# Side-chain substitutions in a minibinder for a bacterial HU protein

An exposed isoleucine sits at the heart of this site, on a helix whose nonpolar face is edged with polar and charged side chains. The target is a bacterial HU family DNA-binding protein, and the binder is a three-helix design of 63 residues.

Target sequence: MNKAELIDEVARQTGLTKKVCRKTVDAVISTIKDSLAKREKITLVGFGSFKVATRKSRRGRNPQTGEEIQIPAKEVPKFDPGKDLRNAVSS

Starting binder: SEEETAATAAIVYQLFGELHGKVVRRLMKEVGLSRKEAEKVISALRNSPEALIVLAEEISESQ

Predicted structure:
Amino acid sequence: MNKAELIDEVARQTGLTKKVCRKTVDAVISTIKDSLAKREKITLVGFGSFKVATRKSRRGRNPQTGEEIQIPAKEVPKFDPGKDLRNAVSS
Amino acid sequence: SEEETAATAAIVYQLFGELHGKVVRRLMKEVGLSRKEAEKVISALRNSPEALIVLAEEISESQ
């Protein structure tokens, strides 16, 4: 998915016009960039990580017919909280 | 690389949580959204892995 497709998706979910959504997405990006530029150090120690896991395309079989089926590749989010975060919540 | 993009997406996700009020205020002032509209956009972006990747890519390319 690219920026133009993101703008279209936001418009679909929010009901705003594409023109308004383009301004909105640009403003969000600018806000994050400004914050990163002002913070030389972002403290993520013990917080966790967020990654995109690619589930590879796989072959499977229909157990009733034995027919081979193709399971398509898909990108999914995966959040992995860090040890320090998990420990803090557990105590 | 995919690892760098994933790490940046995680940072963007965390920053959304920390920057919620600032983003809402900017959207209301600069775009003219209501508070509810701004929060809806933030939720749509933060809960979409594809959106987080796009945001991470845009942010990384300007560095």

That isoleucine, target I32, initially meets binder F16 and L19 from helix 1 and I59 from helix 3. Each candidate is compared with the incumbent, the best design so far, and its substitutions are kept only if it takes over. All structures and outcomes here are computed predictions, untested by experiment.

1. The modeled complex suggests that V54H/I59E greatly loosens binding. In helix 3, V54 rests against target M1, N2, K3 and L6, and I59 against target I32 and K33. The candidate has no reliable pose. Polar side chains probably suit these packed positions poorly, though their separate effects are unknown.

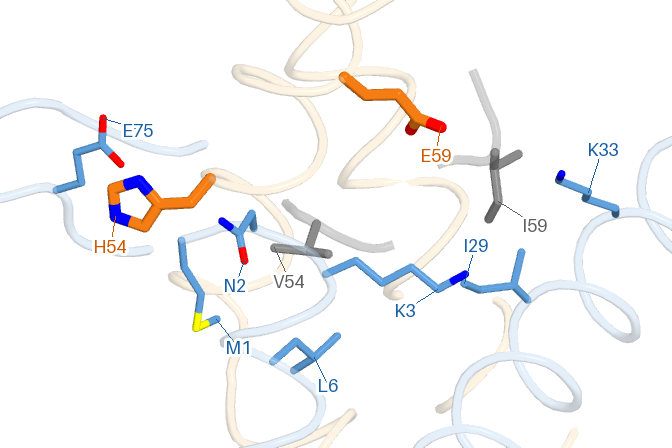
V54H/I59E laid onto the incumbent's pose, with old side chains gray, new ones orange and target residues, including M1, L6 and K33, blue. Here and below, any dashes link polar atoms that lie close in one sampled model; the text follows the consensus of the predictions, so the two can differ.

2. After A6E/E50K/L52T, predicted affinity is lower. Of the original residues, only E50 touches the target steadily, at M1. The candidate cannot be placed with confidence, so the contacts leave the loss unexplained.

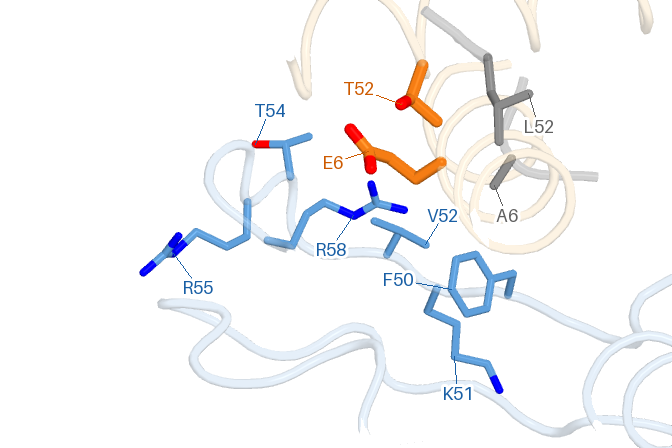
A6E/L52T with target F50, K51, V52 and R55.

3. With Q14M/K40S, the binder is expected to bind about as strongly. Position 14 in helix 1 trades target L44 for F47, while the short serine in helix 2 only grazes target T14, where lysine had packed. These changes may be minor or may cancel.

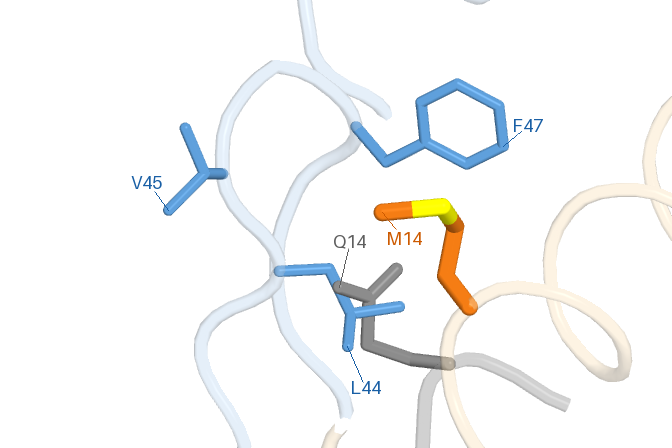
Q14M beside target L44, V45 and F47.

4. In the V31T/L52R/I59S candidate, the predicted hold is far weaker. V31 had packed against target K23 and I59 against target I32 and K33, while L52 had no steady partner. No dependable pose emerges. Losing nonpolar bulk at position 59 is one plausible cause.

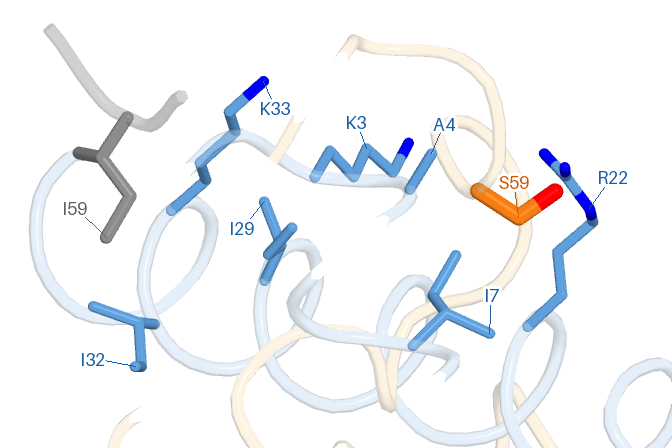
I59S laid onto the incumbent's pose near target I29, I32 and K33.

5. For I59R alone, predicted binding worsens sharply. The pose again becomes uncertain, and this time position 59 is isolated. Isoleucine probably shields target I32 and the carbon stem of K33, a job ill suited to arginine, glutamate or serine.

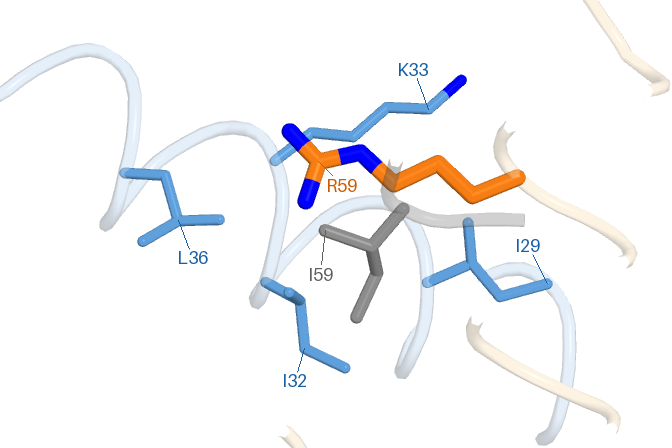
I59R with target I29, I32, K33 and L36.

6. When L27F/S60M is modeled, the complex is stabilized. In helix 1, F27 keeps leucine's contacts with target T24 and V28 and adds A27, while position 60 has no steady contact before or after. The broad ring may cover the target helix better, although it is not tested alone. Both substitutions enter the new incumbent.

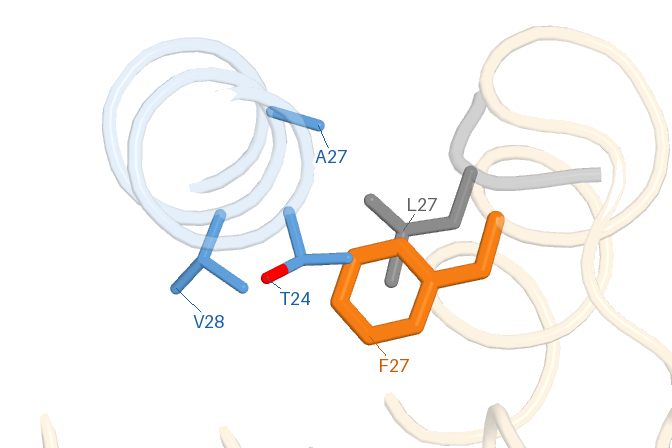
L27F against target T24, A27 and V28.

7. The modeled complex suggests that A6F/L15V/V54L loosens binding. The shorter V15 meets target I32 in place of L36 and I42, L54 loses target M1, and F6 finds no steady partner. A poorer fit at either 15 or 54 could be responsible, even though both stay nonpolar.

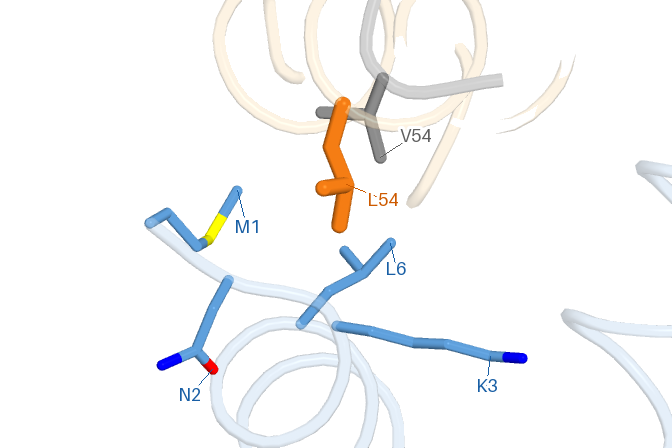
V54L beside target M1, N2, K3 and L6.

8. After A44I, computed affinity is about the same. Alanine and isoleucine both rest on target Q13 from helix 2, so the added bulk reaches no new partner. Nearby, binder V41 and L45 lose some packing. The incumbent stays.

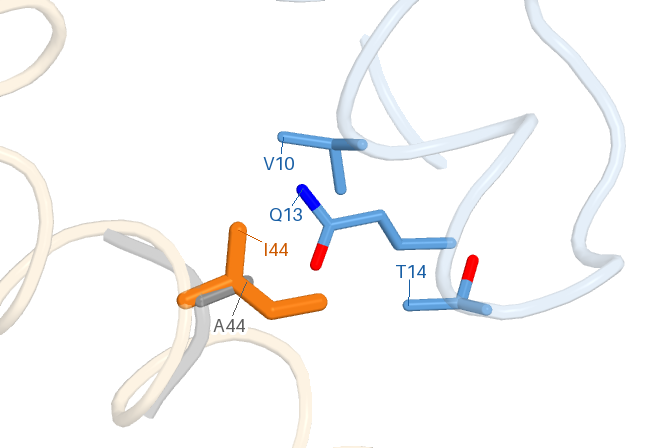
A44I near target V10, Q13 and T14, with the old binder laid onto the new pose.

9. With E58N, the binder is predicted to bind about as strongly. This helix 3 position keeps target I29 but lets go of K3, suggesting that a negative charge beside that lysine adds little.

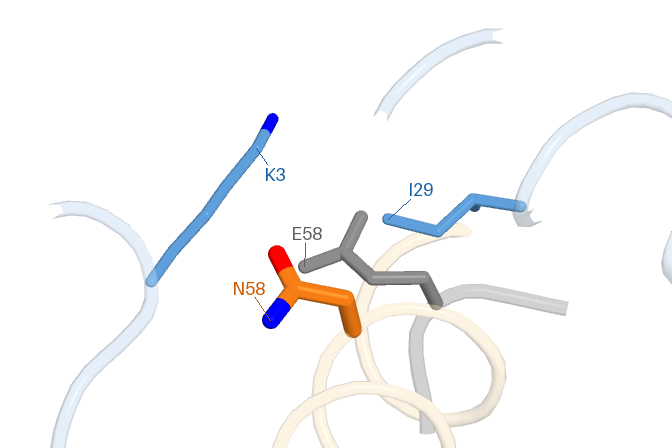
E58N beside target K3 and I29.

10. In the A6M/E37W candidate, the modeled hold is far weaker. Position 6 still lacks a steady contact, and W37 lies on target L16 as glutamate did. Binder V41, however, loses target V10 and T14. The bulky ring may prop helix 2 away from the surface.

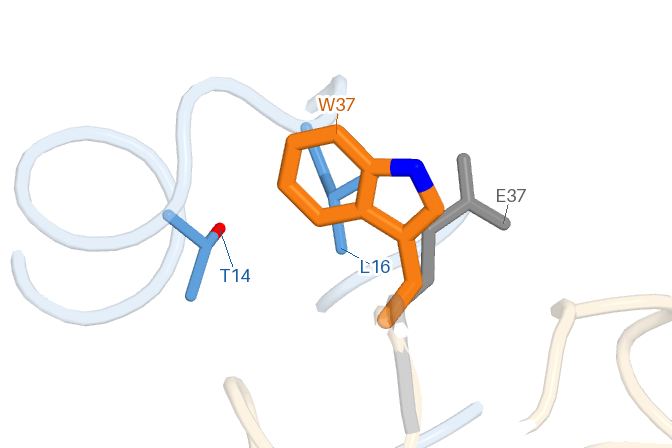
E37W near target T14 and L16, with the old binder laid onto the new pose.

11. For A10I/V41L/V54S, predicted binding worsens greatly. In the incumbent, A10 touches target F50, V41 fits among target V10, T14 and T24, and V54 covers the target's N-terminus. Crowding at 41 or lost packing at 54 is plausible, but there is no trustworthy pose to check.

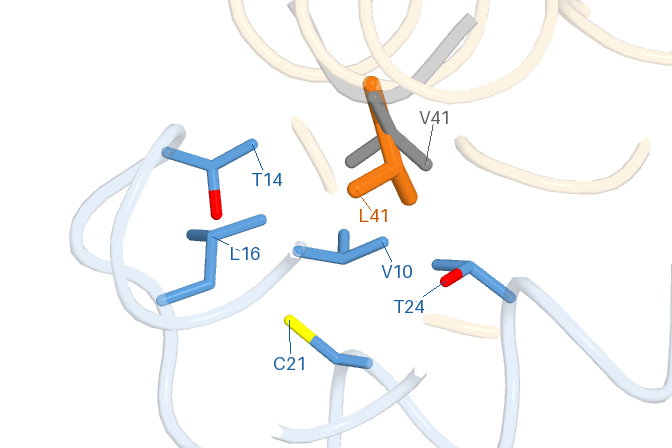
V41L laid onto the incumbent's pose among target V10, T14, C21 and T24.

12. When R26K is modeled, the complex is about as stable. Arginine's hydrogen bonds to target S30 and T31 give way to lysine packing on target A27. Such bonds may bring little net gain, since water can also satisfy these polar groups.

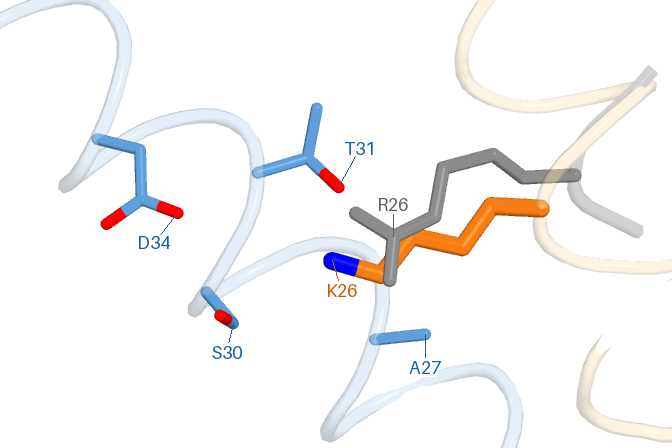
R26K with target A27, S30, T31 and D34.

13. The modeled complex suggests that F16L tightens binding. This helix 1 side chain switches from target V28 to I32, while binder R26 gains target A27 and binder L55 gains target L6. Some other contacts lapse, but the smaller leucine may let the helices settle more comfortably. This candidate becomes the incumbent.

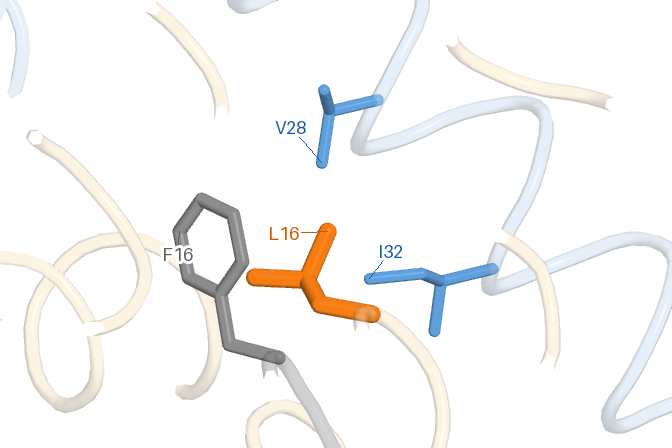
F16L beside target V28 and I32.

14. After E2Q/F27L, predicted affinity is lower. Returning to leucine gives up target A27, and the pose shifts, parting binder I11 from target L44. Position 2 makes no steady contact in either form, so the missing ring is the likelier cause.

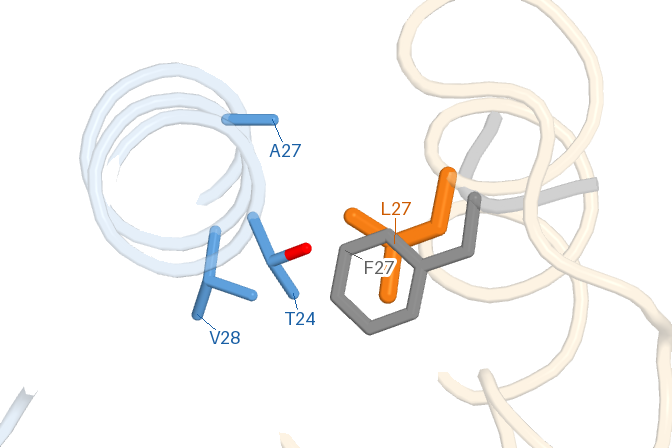
F27L against target T24, A27 and V28.

15. With Y13F/L15E/K22L, the binder is expected to bind about as strongly. In a shifted pose, F13 reaches target F79 and P81, whereas tyrosine only brushed F50. E15 keeps target I32, loses L36 and I42, and hydrogen-bonds to S35; position 22 stays on target T31. Gains may offset losses, and the incumbent remains.

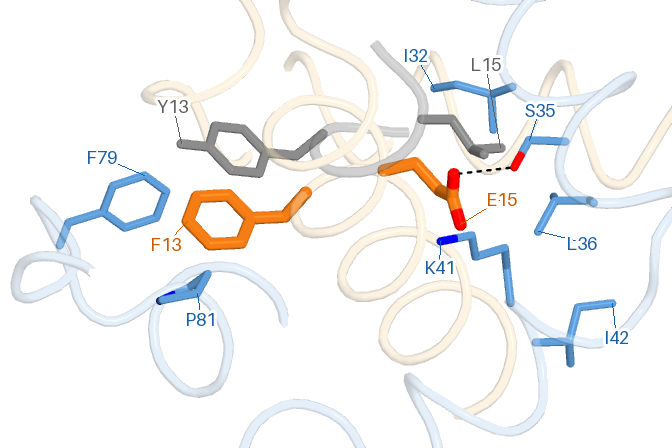
Y13F/L15E with target I32, S35, L36, F79 and P81.

16. In the E3R/Y13F/F27L candidate, the predicted hold is weaker. Positions 3 and 13 lose their faint contacts with target S90 and F50, and L27 again misses target A27. That recurrence strengthens the case for phenylalanine at 27 without isolating it.

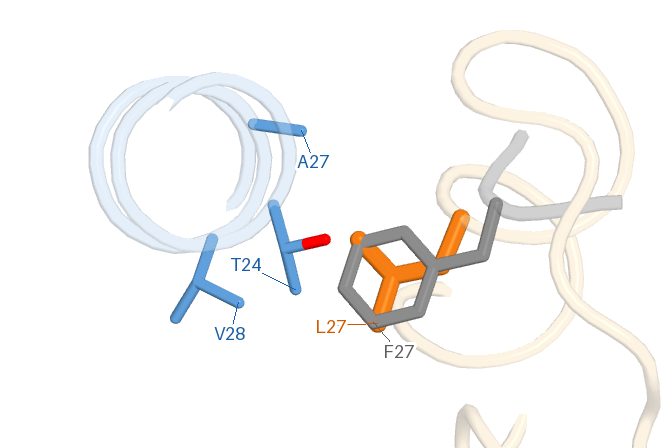
F27L beside target T24, A27 and V28.

17. For T8M/V23L/A44I, predicted binding improves. M8 reaches target L36 where threonine had no steady partner, L23 adds target V28 to T31, and I44 stays on target Q13. Since A44I alone made little difference earlier, the extra nonpolar reach from helix 1 probably helps, though 8 and 23 cannot be separated. All three substitutions are carried forward.

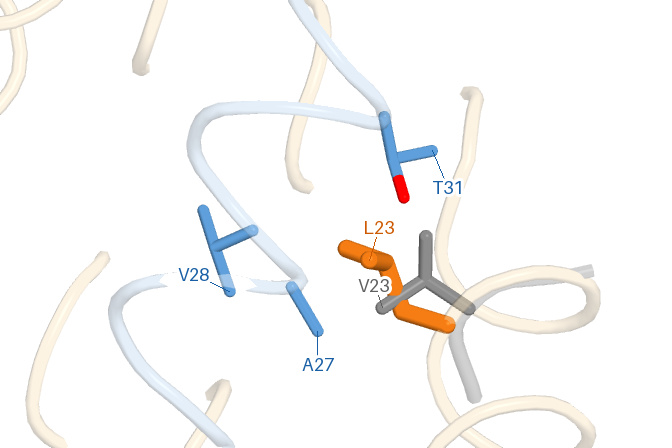
V23L near target A27, V28 and T31.

18. When L33F is modeled, the complex is strongly destabilized. From the loop between helices 1 and 2, the ring keeps target L16 and adds V20 and T24. However, binder V31 loses target T24, and binder E37 loses target L16. The ring may win its contacts by displacing its neighbors.

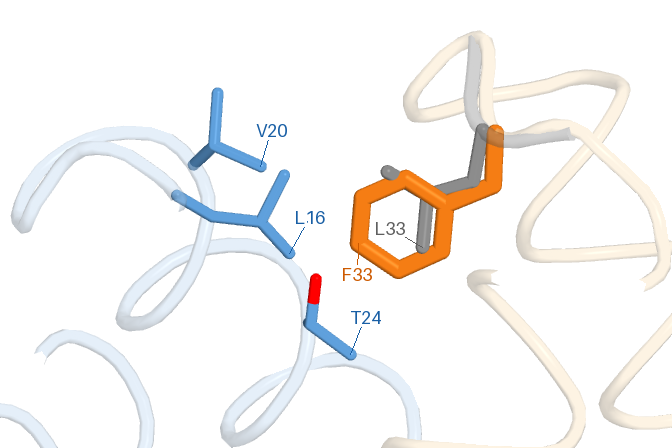
L33F near target L16, V20 and T24, with the old binder laid onto the new pose.

The best design overall is candidate 17, which carries T8M/F16L/V23L/L27F/A44I/S60M. It has a confidently modeled interface and is predicted to bind far better than the start.

Final binder: SEEETAAMAAIVYQLLGELHGKLVRRFMKEVGLSRKEAEKVISILRNSPEALIVLAEEIMESQ

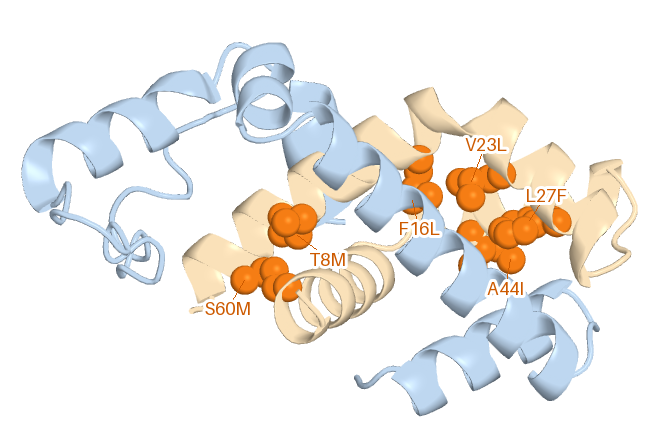
The final complex, with the target pale blue, the binder pale orange and side chains that differ from the start as orange spheres.

The predictions favor a binder that covers the target helix from T24 to L36 with well-fitted nonpolar side chains. On binder helix 1, that means leucine over phenylalanine at 16, facing target I32, and probably an aromatic ring at 27, over target A27. M8 and L23 are favored as part of a group. On helix 3, the predictions favor isoleucine at 59 and, less certainly, valine at 54 against the target's N-terminus.

Polar positions appear more forgiving, with lysine tolerated at 26 and asparagine at 58. Binder E18 forms a salt bridge with target R39, though no candidate tests its worth. The predictions argue against charged or polar residues at 59, phenylalanine at loop position 33 and possibly a bulky ring at 37. Added size seems useful where it reaches open nonpolar surface and leaves room for its neighbors.